The starting design is a 126-residue nanobody directed at PurS, a subunit of bacterial phosphoribosylformylglycinamidine synthase, and it has no reliably modelled position on that target. All structures and outcomes here are computational predictions, untested by experiment.

Target sequence: MKKWTVILEIFLKEGIFDPQGKTVKDALHNLGFKEVEEVRIGKVLKIDILGENKEEIISKVKKMSEIFLANPVTEDFVIRVEE

Starting nanobody: EVQLVESGGGLVQAGGSLRLFCAASGFTVEDYVVAWLRQAPGKRREWVADIKAPGNTKYADSVKDRFTISRDNAKNTVSLQMNSLKPEDTAIYFCARSEVVIYGPHVLDPEDYDYWGQGTQVTVSS

Co-folded model of the target and the binder:
Amino acid sequence: MKKWTVILEIFLKEGIFDPQGKTVKDALHNLGFKEVEEVRIGKVLKIDILGENKEEIISKVKKMSEIFLANPVTEDFVIRVEE
Amino acid sequence: EVQLVESGGGLVQAGGSLRLFCAASGFTVEDYVVAWLRQAPGKRREWVADIKAPGNTKYADSVKDRFTISRDNAKNTVSLQMNSLKPEDTAIYFCARSEVVIYGPHVLDPEDYDYWGQGTQVTVSS
Repeated sequence: MKKWTVILEIFLKEGIFDPQGKTVKDALHNLGFKEVEEVRIGKVLKIDILGENKEEIISKVKKMSEIFLANPVTEDFVIRVEE
Repeated sequence: EVQLVESGGGLVQAGGSLRLFCAASGFTVEDYVVAWLRQAPGKRREWVADIKAPGNTKYADSVKDRFTISRDNAKNTVSLQMNSLKPEDTAIYFCARSEVVIYGPHVLDPEDYDYWGQGTQVTVSS
């Protein structure tokens, strides 16, 4: 058993309206950053997990993401293992 | 052991078609990012196309609408159908897999691929 650190990035799918991102974009325009065309907000989870090897922990975090951490209708995700 | 073996390369005239195959072993192609990259003589390795979960695909602008990446989960293979080939497409084509898992449209930099095949030569004559 070894401790692994997994980085899970969760984003809204393309085409899903992001009101938080729009609010940030409007604020940036008001601050003079008119070149900003789009802002999209997501989440990053840093997950410390025990496992025997990298493939085992990737499989577990993938399952956690599919069933709980990400909404499969509205969100996409990326899983990376820090070594 | 993770292995990737490319096949299907060859010499073809401009305007022709070719289909490349990547046979994978040691992992399930459905679960990972698998991509085709190419390296032309004297050039850096260039990303061409990828396939991700649950079936998201992306293409380099230079090959969009001419190339199609697909996956056969039963045979554990990834293929690249190349139509309307141009002399500029001449390169060694590599199949590669990342340890990064992606559900969505995100495209990886070439340095993020961890496992590589030996490559297959595609030569397009004018």

Numbering runs sequentially along each chain, without an antibody scheme. Each variant is made from, and ranked against, the best design so far, which I call the template.

## Variant 1: Ile102Met

Ile102 sits in the binder's CDR3, with no partners we can assign. Set against the template, the Ile102Met variant is predicted to be a weaker binder. Its placement is also uncertain, so there is no structural explanation.

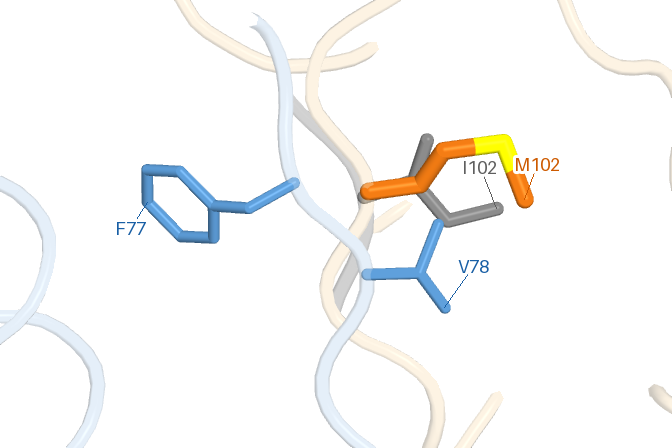
Ile102Met near target Phe77 and Val78, with the old side chain gray, the new one orange and target residues blue. These views use one predicted model apiece and draw its polar contacts as dashes; only those that persist from model to model count as bonds in the text.

## Variant 2: Val100Arg

Val100, another CDR3 residue of unknown contacts, becomes a long, positive arginine. Val100Arg is likely a setback. The nanobody still finds no definite seat, so I cannot say whether size or charge matters.

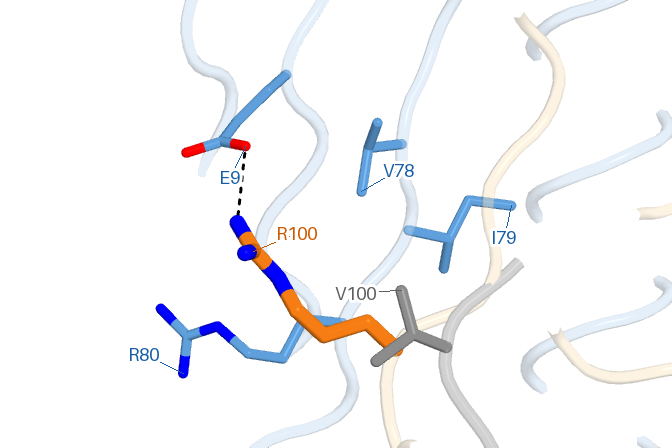
Val100Arg with target Glu9, Val78, Ile79 and Arg80.

## Variant 3: Val100Ala

Here the same valine is trimmed to a methyl group. The thing to know about Val100Ala is that it weakens the predicted interaction. The complex stays unresolved, and neither enlarging nor shrinking this side chain has helped.

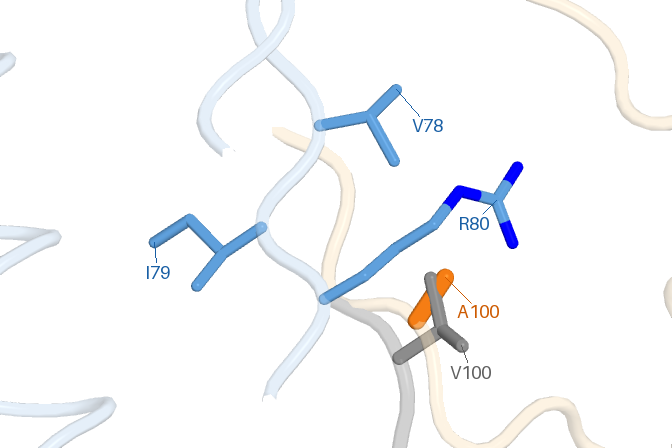
Val100Ala with target Val78, Ile79 and Arg80.

## Variant 4: Ile102Gly

Glycine removes the side chain of binder Ile102, still without known partners, and frees the backbone. The modelled interaction with the target suffers. A floppier loop could be responsible, but there is no dependable geometry to check.

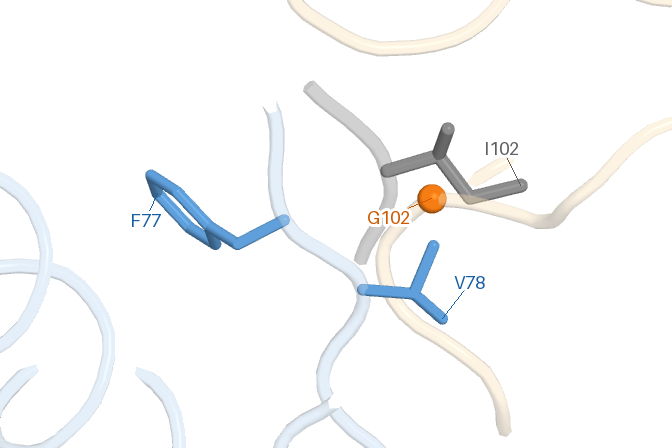
Ile102Gly with target Phe77 and Val78.

## Variant 5: Glu99Asp

This mutation shortens CDR3's Glu99, whose contacts are undefined, by one methylene. The predicted verdict is strongly stabilizing for binding. The nanobody now has a credible position, with Asp99 lying against target helix residues Lys54 and Ile58 and forming a salt bridge to that lysine. The shorter acid probably fits snugly enough to outweigh repulsion from nearby target Glu55. This variant becomes the template.

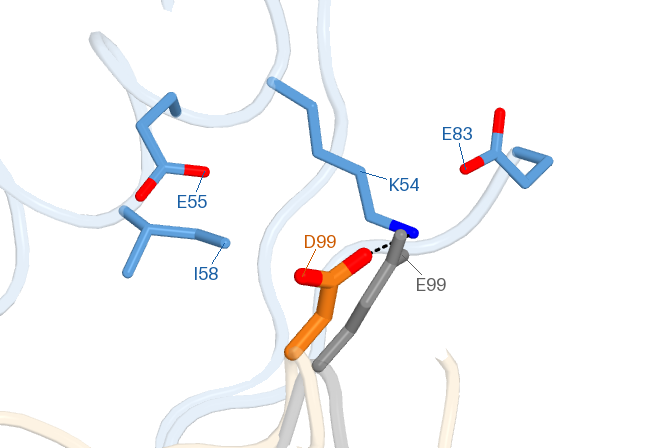
Glu99Asp with target Lys54, Glu55, Ile58 and Glu83.

## Variant 6: His106Gln

His106 in CDR3 only grazes target Arg80. Compared with the template, the His106Gln variant is a stronger binder in the prediction. Gln106 rests against Val78 on a target strand, perhaps because a flexible, neutral side chain settles there more easily than a ring. The template now carries Glu99Asp + His106Gln.

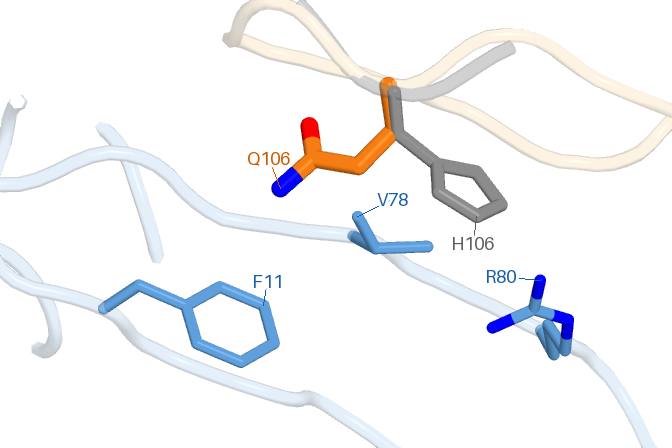
His106Gln with target Phe11, Val78 and Arg80.

## Variant 7: Arg97Val

Arg97, at the base of CDR3, makes a salt bridge to target Glu55. Arg97Val is likely a major setback. Valine makes no lasting contact, binder Tyr32 loses its hydrogen bond to Glu55, and binder Asp99 no longer lies near that glutamate. The arginine seems to hold this patch against the helix.

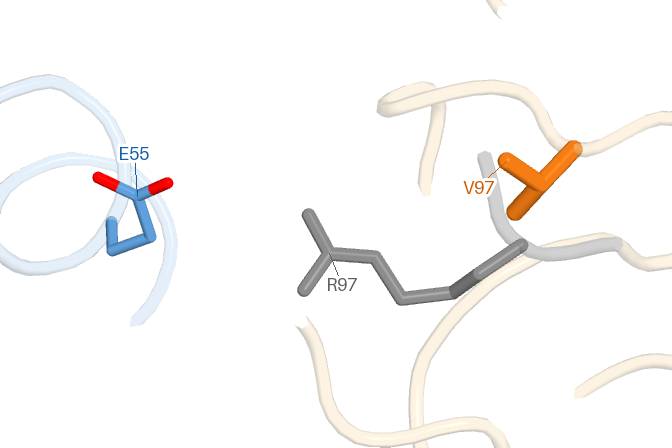
Arg97Val with target Glu55.

## Variant 8: Asp99Glu

Binder Asp99, which touches target Lys54 and Ile58, returns to glutamate while Gln106 stays. The point about Asp99Glu is that it weakens the computed interaction. The salt bridge survives, but the Ile58 contact goes, as does Gln106's contact with target Val78. Since the charge is unchanged, side-chain length appears to matter.

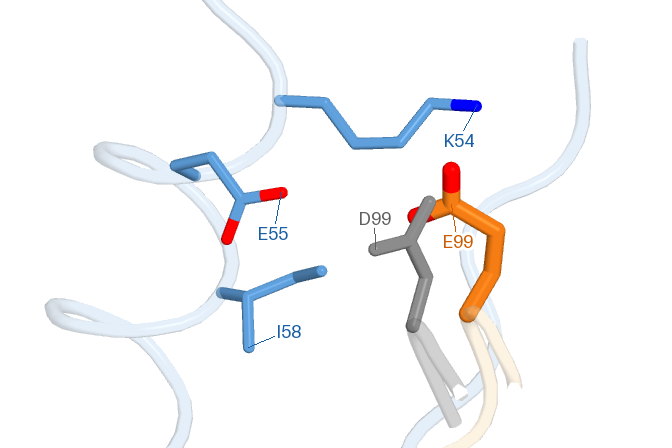
Asp99Glu with target Lys54, Glu55 and Ile58.

## Variant 9: Gly104His

Gly104 in CDR3 just brushes target Asp76. With histidine there, the predicted interaction suffers badly, and the nanobody can no longer be placed with confidence. The loop may lack room for a ring, or need a backbone shape that favors glycine.

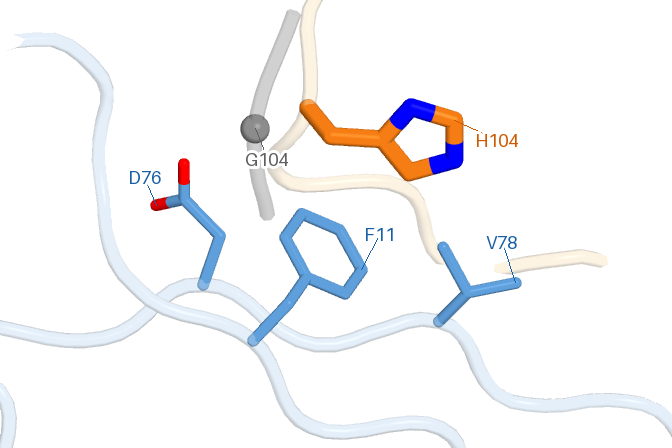
Gly104His with target Phe11, Asp76 and Val78.

## Variant 10: Asp31Trp

Asp31 in CDR1 forms a salt bridge with target Lys62. For Asp31Trp, the computed verdict is destabilizing for binding. Tryptophan lies against the same lysine, but that packing apparently does not repay the lost charge pair.

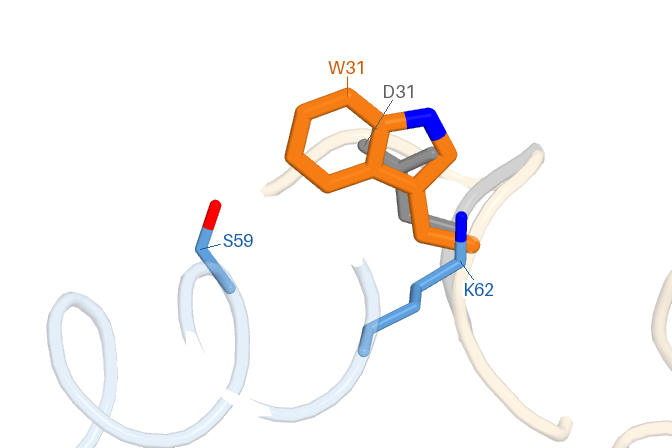
Asp31Trp with target Ser59 and Lys62.

## Variant 11: Arg97Glu

This mutation reverses the charge of binder Arg97, the partner of target Glu55. The variant is expected to bind more weakly than the template. Glu97 finds no stable partner, and binder Tyr32 again loses its hydrogen bond. Repulsion is a tempting explanation, but neutral valine costs more, so the missing arginine is the likelier common cause.

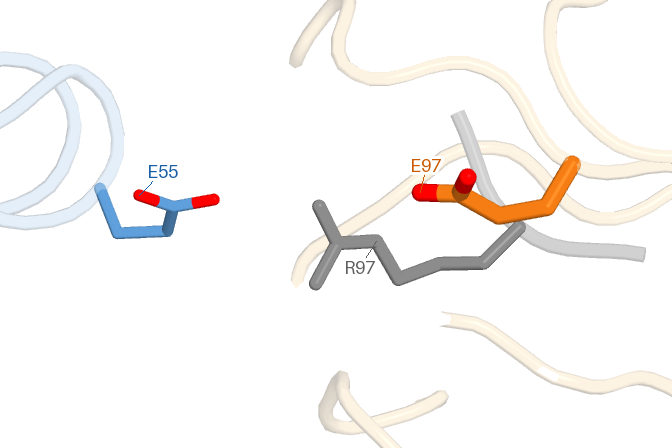
Arg97Glu with target Glu55.

## Variant 12: Asp99Ile

Binder Asp99, paired with target Lys54 and touching Ile58, becomes a branched hydrophobe. Asp99Ile is likely a large step backward. Isoleucine scarcely reaches either residue, and binder Tyr32 comes off Ile58. This position seems to need the carboxylate as well as a compact shape.

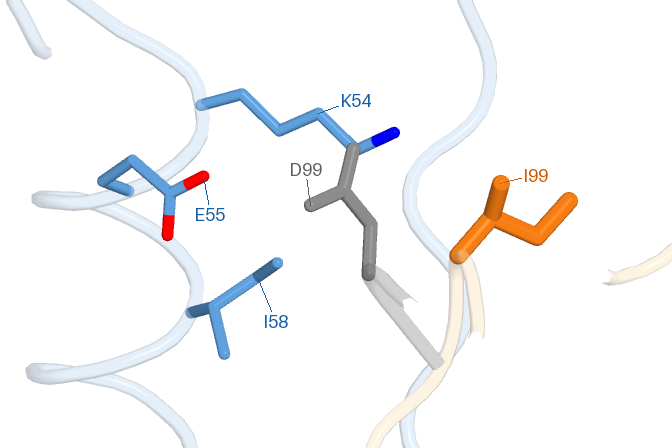
Asp99Ile with target Lys54, Glu55 and Ile58.

## Variant 13: Arg97Asn

A short, neutral amide replaces the binder arginine that bridges to target Glu55. What matters about Arg97Asn is that it weakens the modelled interaction. Asn97 has no persistent contact, and binder Tyr32 lets go of Glu55. Binder Tyr103 gains a hydrogen bond to target Lys62, apparently too little compensation.

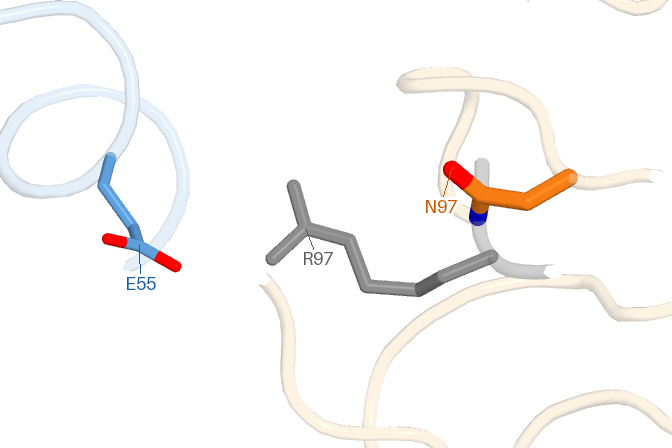
Arg97Asn with target Glu55.

## Variant 14: Ile102Tyr

In the current template, binder Ile102 rests on target Val78. The computed interaction between the target and the Ile102Tyr variant suffers severely, leaving no trustworthy arrangement to inspect. Methionine and glycine also ranked lower in the starting background, which suggests that isoleucine's branched shape suits this spot.

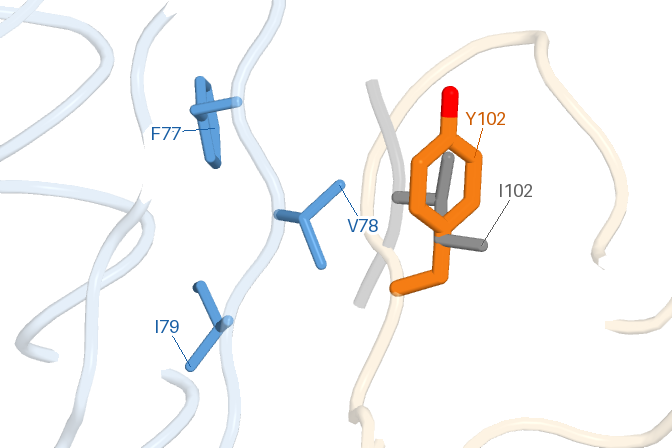
Ile102Tyr with target Phe77, Val78 and Ile79.

## Variant 15: Gly104Ser

Serine adds a small polar side chain at binder Gly104, which lightly touches target Asp76. The prediction comes out strongly destabilizing for binding, and the nanobody's placement becomes uncertain. Since serine fares poorly just as histidine does, I suspect either very tight space or a need for glycine's backbone freedom.

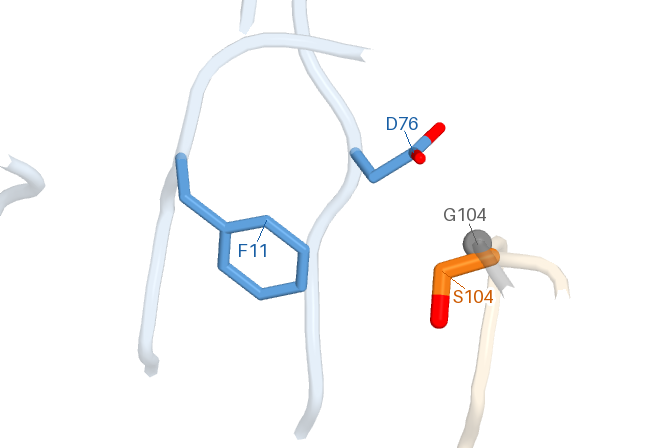
Gly104Ser with target Phe11 and Asp76.

## Variant 16: Arg97Ile

Binder Arg97, salt-bridged to target Glu55, now becomes isoleucine. Beside the template, this variant is a weaker predicted binder. Ile97 stays out of steady contact, and the hydrogen bond from binder Tyr32 disappears. Losing the charge pair probably hurts, though the contacts do not explain why valine hurts more.

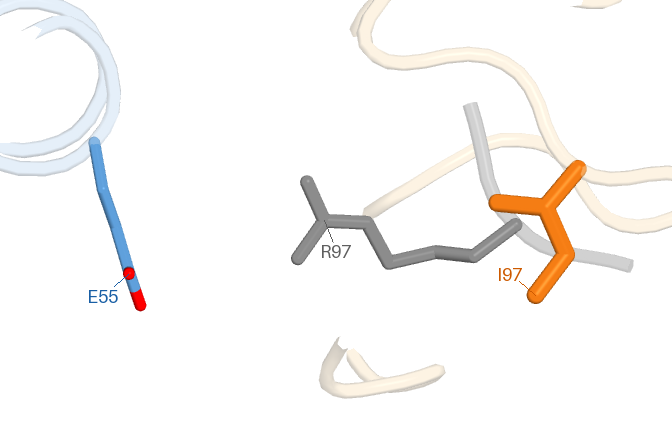
Arg97Ile with target Glu55.

## Variant 17: Val100Tyr

Binder Val100 lies against target Arg80. Val100Tyr is likely a serious setback. Tyrosine keeps that contact and adds target Val78, so the contacts alone do not explain the drop. Valine's compact, branched shape may support the loop in a way that tyrosine, arginine and alanine do not.

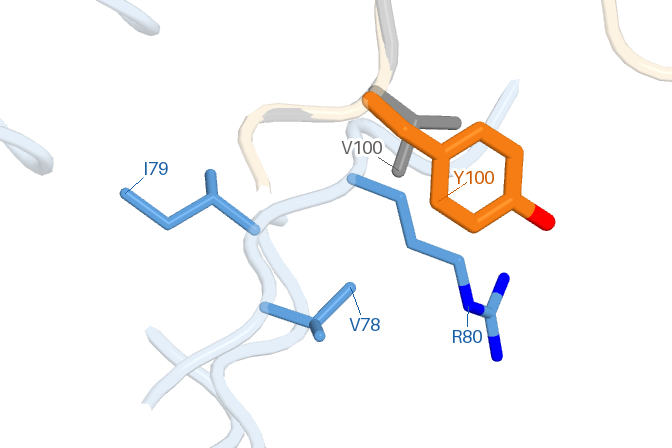
Val100Tyr with target Val78, Ile79 and Arg80.

## Variant 18: Pro54Asp

The binder's Pro54, in CDR2, has no consistent contact with the target. The thing to know about Pro54Asp is that it strengthens the predicted interaction. The new aspartate lies near the like charge of target Asp76, which hardly explains a gain. Elsewhere, binder Asp112 gains a salt bridge to target Arg80, while binder Tyr32 and Arg97 lose their bonds to target Glu55 and binder Asp99 is no longer close to it. A small shift of the whole nanobody may be responsible. The mutation is kept.

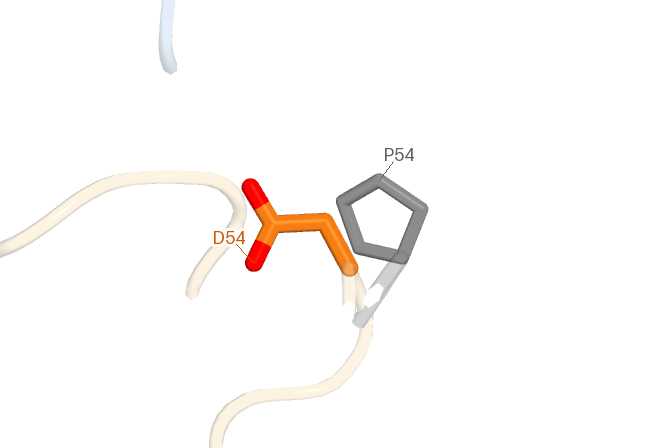
Pro54Asp, with no target residue close enough to be drawn.

## The best design and what the target wants

The top-ranked design is Pro54Asp + Glu99Asp + His106Gln. It is predicted to bind far better than the start, with moderate confidence in its interface.

Final nanobody: EVQLVESGGGLVQAGGSLRLFCAASGFTVEDYVVAWLRQAPGKRREWVADIKADGNTKYADSVKDRFTISRDNAKNTVSLQMNSLKPEDTAIYFCARSDVVIYGPQVLDPEDYDYWGQGTQVTVSS

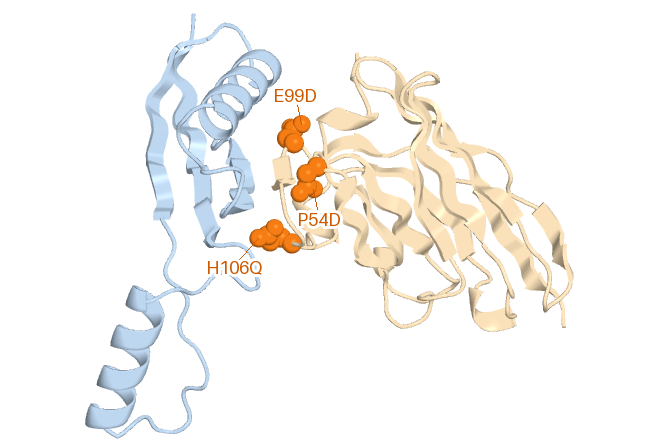
The final complex, with the target pale blue, the binder pale orange and side chains that differ from the start as orange spheres.

The predictions favor a CDR3 that runs along the target's strand. Binder Val101 and Tyr103 make backbone hydrogen bonds to target Ile79 and Phe77, respectively, and pack against them. Tyr103 also leans on the helix at Lys62 and Glu66, hydrogen bonding to the latter. Neither binder position was mutated, so their importance rests on the structure alone. Around them, the preferred binder residues are a compact valine at 100 against target Arg80, isoleucine at 102 and glutamine at 106 against target Val78, and glycine at 104.

The target's positive residues are met by binder acids: Asp31 at Lys62, Asp112 at Arg80 and, most clearly, Asp99 at Lys54, where both charge and short length seem to count. Aspartate is favored over proline at binder position 54, probably indirectly. Arg97 outranks every replacement tried, although its salt bridge is absent from the final model.

The predictions argue against adding a side chain at binder position 104, reshaping the branched residues at 100 and 102, or trading charge pairs for hydrophobic bulk.